Changes to a nanobody against an HNH endonuclease domain-containing protein

The starting design was a 120-residue nanobody, modelled with all three CDR loops against an HNH endonuclease domain-containing protein.

Target sequence: MALLKQCSYRGCRKILRDNVKFCDYHQARFELEEKERYKEYQDRRLKDKEKKKQQQFYNSDSWKRVREAVVSDYLGIDIYEYYTTGRIVQGETVHHIIELKDNWSCRLDINNLIYLTERNHRKIHAIYDKSNKDKRIMQDKLFKIINKFQNDFII

Starting design: DVQLVESGGGLVQPGGSLRLSCAASGDISRFPSMGWYRQAPGKQRELVATINSLGNTKYADSVKGRFTISRDNAKNTVYLQMNSLRPEDTAVYYCNAKRLTEGVDEINYWGQGTLVTVSS

Computed backbone of the complex, before any changes:
Amino acid sequence: MALLKQCSYRGCRKILRDNVKFCDYHQARFELEEKERYKEYQDRRLKDKEKKKQQQFYNSDSWKRVREAVVSDYLGIDIYEYYTTGRIVQGETVHHIIELKDNWSCRLDINNLIYLTERNHRKIHAIYDKSNKDKRIMQDKLFKIINKFQNDFII
Amino acid sequence: DVQLVESGGGLVQPGGSLRLSCAASGDISRFPSMGWYRQAPGKQRELVATINSLGNTKYADSVKGRFTISRDNAKNTVYLQMNSLRPEDTAVYYCNAKRLTEGVDEINYWGQGTLVTVSS
């Protein structure tokens, strides 16, 4: 005669006759909840690894050399501002048009790099964050700006 | 929005000179590109000269060495000095200003044009 046992799931009152921890319903819920917890943990770990990889890249000598070349190629100015307002303003950061997380192989490609003010850099990232469609449209436009600058200044 | 008004056109003999002016209703330093185009009767409008807000200039091959584009930001005016004029320079000359929208679409502004006739 097996001992009677209550389902161990919080708040369940179902009585079990077998040596099992949960009723059939709460066994399924427990397994789903554990799968969801494991997925959340893995997702957090992946984001931490990507952040560390990007930080190591931005500290690298290869990046520092390419950054200096890009700043010189754009005459030290934000060309997005130049073409949209005519203002000549000093840039502050080099932006990857195709982001590091989306295509690592383009990280040092000068044709993937544009020099911007922090204000315009934040504006462009805000557009990227709206949707994948908005992101792709803005990327195509930034490539057009680079091409226009190269043609206008014969780089 | 900017309005462009050309002046300085007229009749001139071959070998003569003219200076075209383009007065803008607003701050021309806002435009990465300003320039002059021309259209002869029955022909397509063609680029003559451009000047950017950094001072770099470009010229059509047919006018290089004879024409000089310049800008005066204080007067919001762009000039075209035309020297050694030839009959083939006869055209309506148009002032142009270009910029991009924040959406990176090209915006062009045009004047009404000024006629230059080079004839003996």

Residues are numbered sequentially along each chain, not by an antibody scheme. In CDR1, P32 lay against target Y82, Y83 and G86. In CDR2, L54 met target I88 and F153, N56 also met F153, and K58 hydrogen-bonded to the backbone of target N151. In CDR3, L100 rested on target Y83 and I145, E102 formed a salt bridge with target K123, and V104 touched target K141 and I145.

Nothing was measured in a lab: every structure and outcome here was computed. Each mutant was made from the working design, the best at that point, and compared with it.

Mutant 1. With P32A in CDR1, the predicted grip on the target loosened sharply. The proline had nestled against target Y82, Y83 and G86, with a backbone hydrogen bond to Y82, whereas the alanine mutant could not be placed reliably. Losing the ring probably cost both nonpolar contact and loop rigidity.

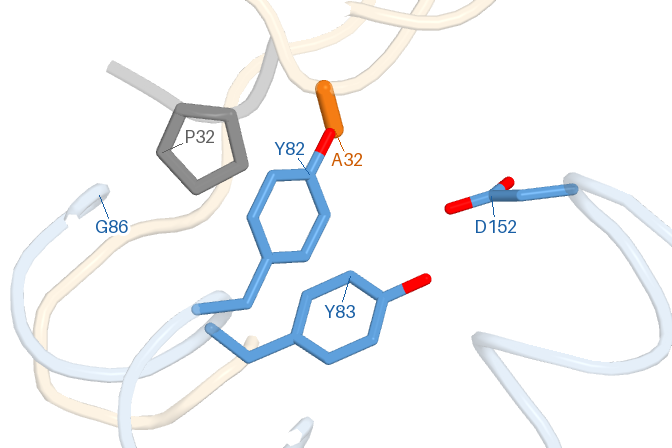
P32A near target Y82, Y83 and G86, with the old side chain gray, the new one orange and target residues blue. Only one of the repeated predictions is pictured each time, with dashes for its possible hydrogen bonds; the text goes by what most predictions agree on, which may be fewer bonds.

Mutant 2. When P32R was made, modelled recognition deteriorated greatly. No dependable binding position emerged. A long, charged arginine was presumably a poor substitute for a compact ring beside the target's Y82 and Y83.

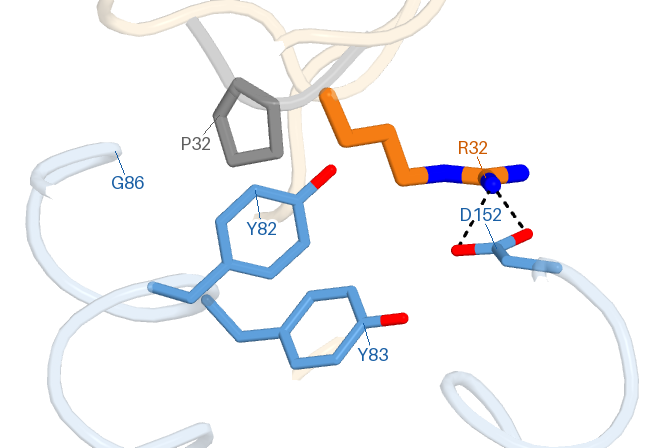
P32R with target Y82, Y83, G86 and D152.

Mutant 3. The binder was modified by N52Y in CDR2, and its predicted affinity rose. The asparagine had only grazed target Y82 and F153. The tyrosine lay against target D152 and F153 and hydrogen-bonded to D152, while binder L54 gained contact with target I77 and Y82. An aromatic ring with a polar tip seemed to suit this mixed surface. N52Y entered the working design.

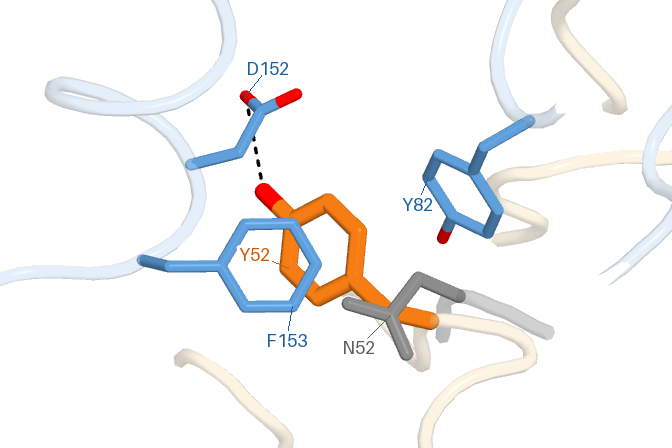
N52Y with target Y82, D152 and F153.

Mutant 4. The P32K mutant had a far looser computed grip. The proline's fit against target Y82, Y83 and G86 gave way to an uncertain placement. Like arginine, lysine brought charge and flexibility to a spot that apparently favored neither.

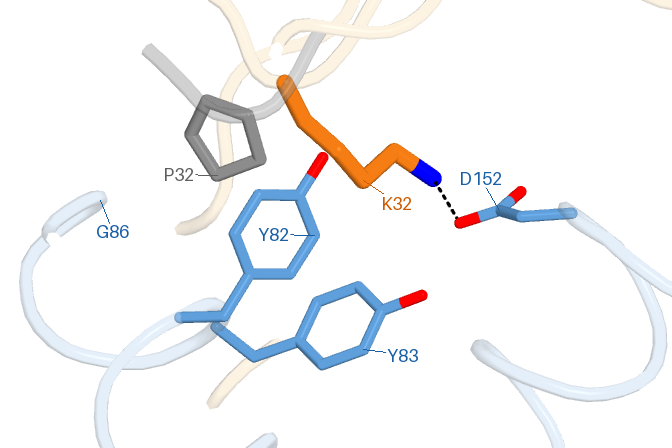
P32K with target Y82, Y83, G86 and D152.

Mutant 5. Once L54G was made in CDR2, predicted recognition became much worse. The leucine had sat among target I77, Y82, I88 and F153, and without it the binder found no trustworthy position. Glycine has no side chain, so it probably left this hydrophobic patch uncovered.

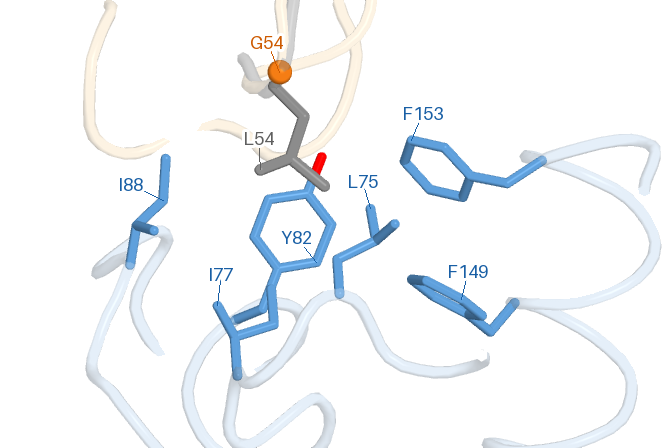
L54G laid onto the earlier design's pose, with target I77, Y82, I88 and F153.

Mutant 6. With L54W, modelled affinity fell steeply. The tryptophan kept target I88 and F153 and reached L75, but lost I77 and Y82. Being hydrophobic was evidently not enough, and the broad ring may have been unable to settle where leucine had.

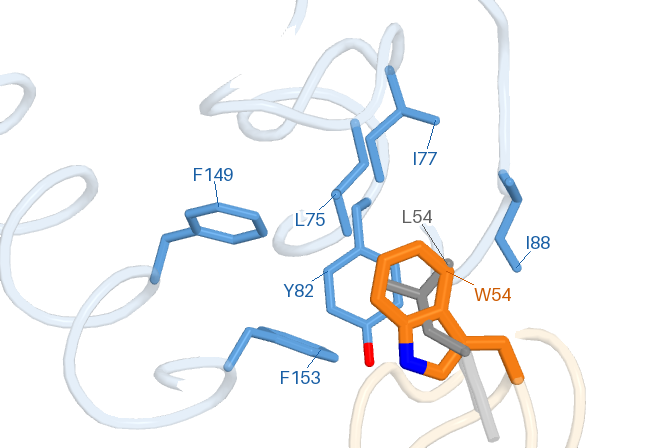
L54W with target L75, I77, Y82, I88 and F153.

Mutant 7. L100Q in CDR3 greatly loosened the predicted grip. The leucine had lain against target Y83 and K148, with a backbone-to-backbone hydrogen bond to Y83. The mutant's placement was unreliable. Glutamine could in principle make the same backbone bond, so the loss more likely came from putting a polar amide against the tyrosine ring.

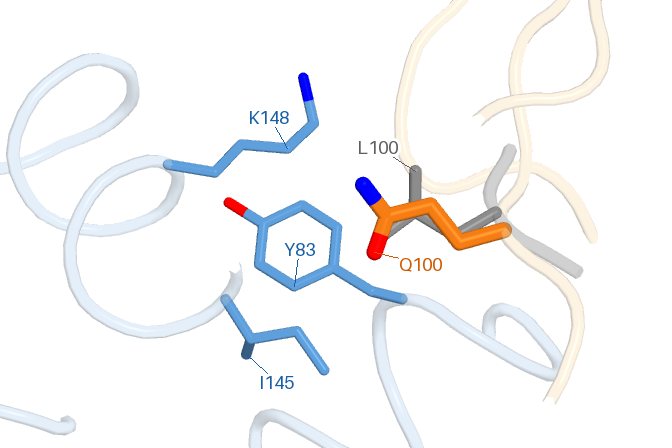
L100Q with target Y83, I145 and K148.

Mutant 8. After P32F, computed recognition deteriorated severely. No credible arrangement replaced the proline's contacts with target Y82, Y83 and G86. Phenylalanine is nonpolar and uncharged, which suggested that the position depended on proline's shape or backbone constraint.

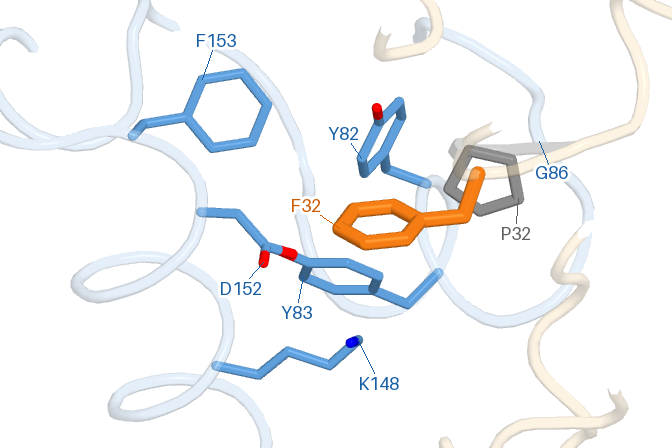
P32F laid onto the earlier design's pose, with target Y82, Y83 and G86.

Mutant 9. V104L was introduced in CDR3, and predicted affinity rose greatly. The valine had touched target K141 and I145. The leucine kept both and also reached Y80, M138 and L142, apparently filling a largely hydrophobic pocket between helices. Binder D105 gained a salt bridge with target K141, and binder S53 switched its hydrogen bond from target Y82 to the backbone of G86. V104L was carried forward.

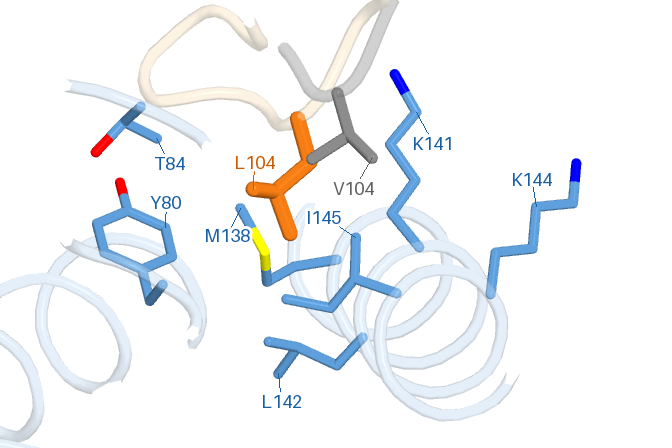
V104L with target Y80, M138, K141, L142 and I145.

Mutant 10. The modelled grip of the L54I mutant neither tightened nor loosened appreciably. The isoleucine kept target Y82, I88 and F153 but not I77, and binder R30 gained a backbone-to-backbone hydrogen bond with target G86. The patch seemed to accept either medium-sized aliphatic residue. The working design kept leucine.

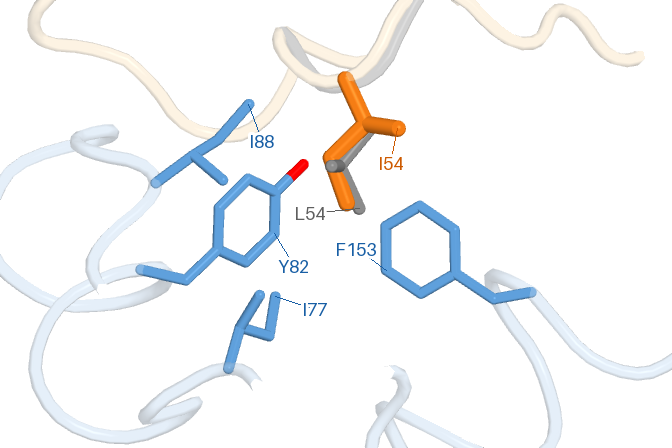
L54I with target I77, Y82, I88 and F153.

Mutant 11. When P32M was made, predicted recognition worsened markedly. The methionine preserved the contacts with target Y82 and Y83 and the backbone bond to Y82, but the binder shifted. Hydrogen bonds from binder Y52, S53 and L100 to target D152, G86 and Y83, respectively, were lost. New contacts with target Y82, K141 and K148 apparently did not compensate. Proline may therefore have helped hold the whole interface in register.

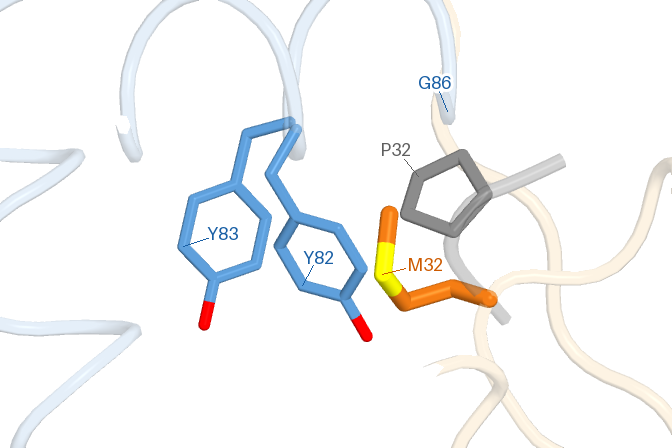
P32M with target Y82, Y83 and G86.

Mutant 12. With L104I, computed affinity dropped sharply. The isoleucine touched target Y80, K141 and I145 but no longer M138 or L142. Binder D105 lost its salt bridge to target K141, and binder S53 moved its hydrogen bond from target G86 back to Y82. Isoleucine matches leucine in size but branches closer to the backbone, which probably kept it from filling the pocket.

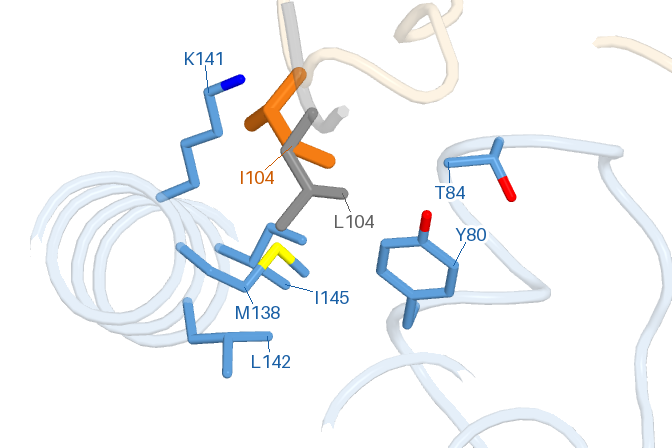
L104I with target Y80, M138, K141, L142 and I145.

Mutant 13. K98F in CDR3 tightened the predicted grip. The lysine had made no consistent contact with the target, whereas the phenylalanine lay against target K148. Binder S53 also gained a backbone hydrogen bond to target Y82. An aromatic ring can rest along a lysine's carbon chain, and removing a positive charge near K148 may have helped too. K98F joined the working design.

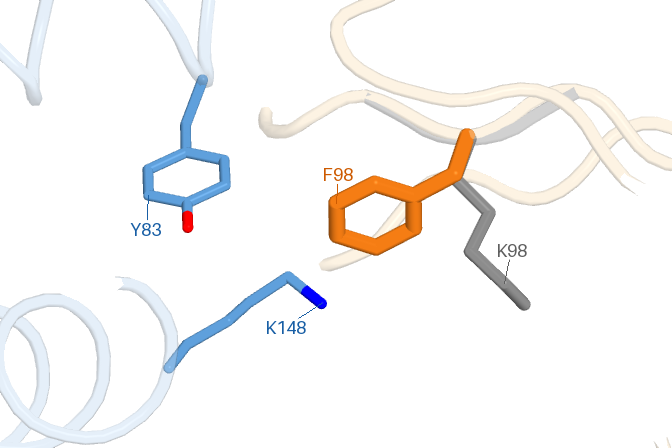
K98F with target Y83 and K148.

Mutant 14. After R30V in CDR1, modelled recognition continued essentially unaltered. Both residues made the same backbone-to-backbone hydrogen bond with target G86, which probably explained why the side chain mattered little. The change was not kept.

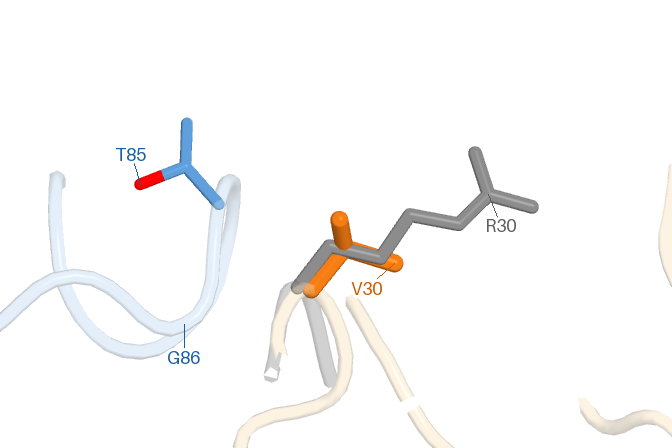
R30V with target T85 and G86.

Mutant 15. The binder was modified by S29G in CDR1, and its predicted affinity held about steady. Serine and glycine alike only brushed target T85 and G86, so there seemed little to gain or lose. Serine stayed.

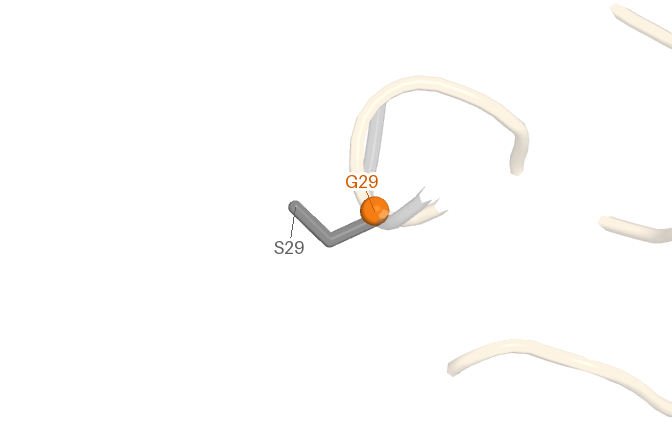
S29G, with no target residue close enough to be drawn.

Mutant 16. N56F in CDR2 left the computed grip much as it was. The asparagine had touched target F153 and hydrogen-bonded to the backbone of D152, and the phenylalanine kept only the F153 contact. Contact between the rings may have offset the lost bond. Asparagine was retained.

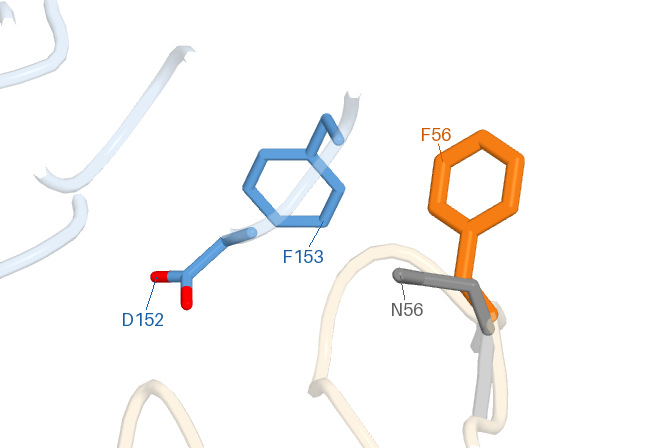
N56F with target D152 and F153.

Mutant 17. When L104V restored the original valine, predicted recognition deteriorated greatly. The valine touched target Y80, K141 and I145 but missed M138 and L142, and a new contact between binder L100 and target I145 did not make up the difference. Isoleucine had missed the same residues, strengthening the inference that leucine's reach was what mattered. Leucine stayed.

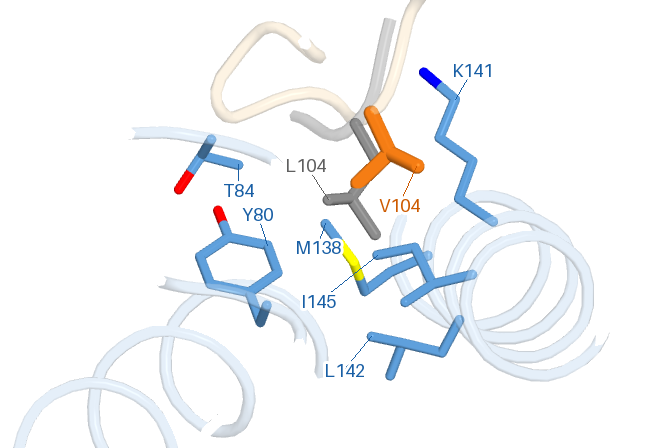
L104V with target Y80, M138, K141, L142 and I145.

The best design overall carried N52Y, K98F and V104L. It was predicted to bind far better than the starting design, and its interface was modelled with confidence.

Final design: DVQLVESGGGLVQPGGSLRLSCAASGDISRFPSMGWYRQAPGKQRELVATIYSLGNTKYADSVKGRFTISRDNAKNTVYLQMNSLRPEDTAVYYCNAFRLTEGLDEINYWGQGTLVTVSS

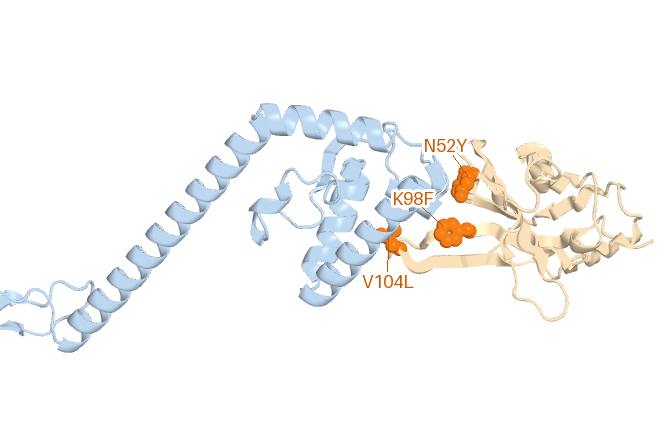
The final complex, with the target pale blue, the binder pale orange and the side chains that differ from the start as orange spheres.

For this target, the predictions favor closely fitted nonpolar side chains supported by hydrogen bonds. They favor proline at binder position 32 against target Y82 and Y83, leucine or isoleucine at 54 against target Y82, I88 and F153, and leucine at 100 against target Y83. At 104 they favor leucine, which reaches target M138 and L142. Aromatic rings add to this core: tyrosine at binder 52 beside target D152 and F153, and phenylalanine at 98 against target K148. Salt bridges from binder E102 and D105 to target K123 and K141 are present in the model, though neither residue was varied.

Binder positions 29, 30 and 56 each tolerated the one change tried. The predictions argue against replacing P32, putting glycine or tryptophan at 54, putting polar glutamine at 100, or using a residue that branches near the backbone, valine or isoleucine, at 104.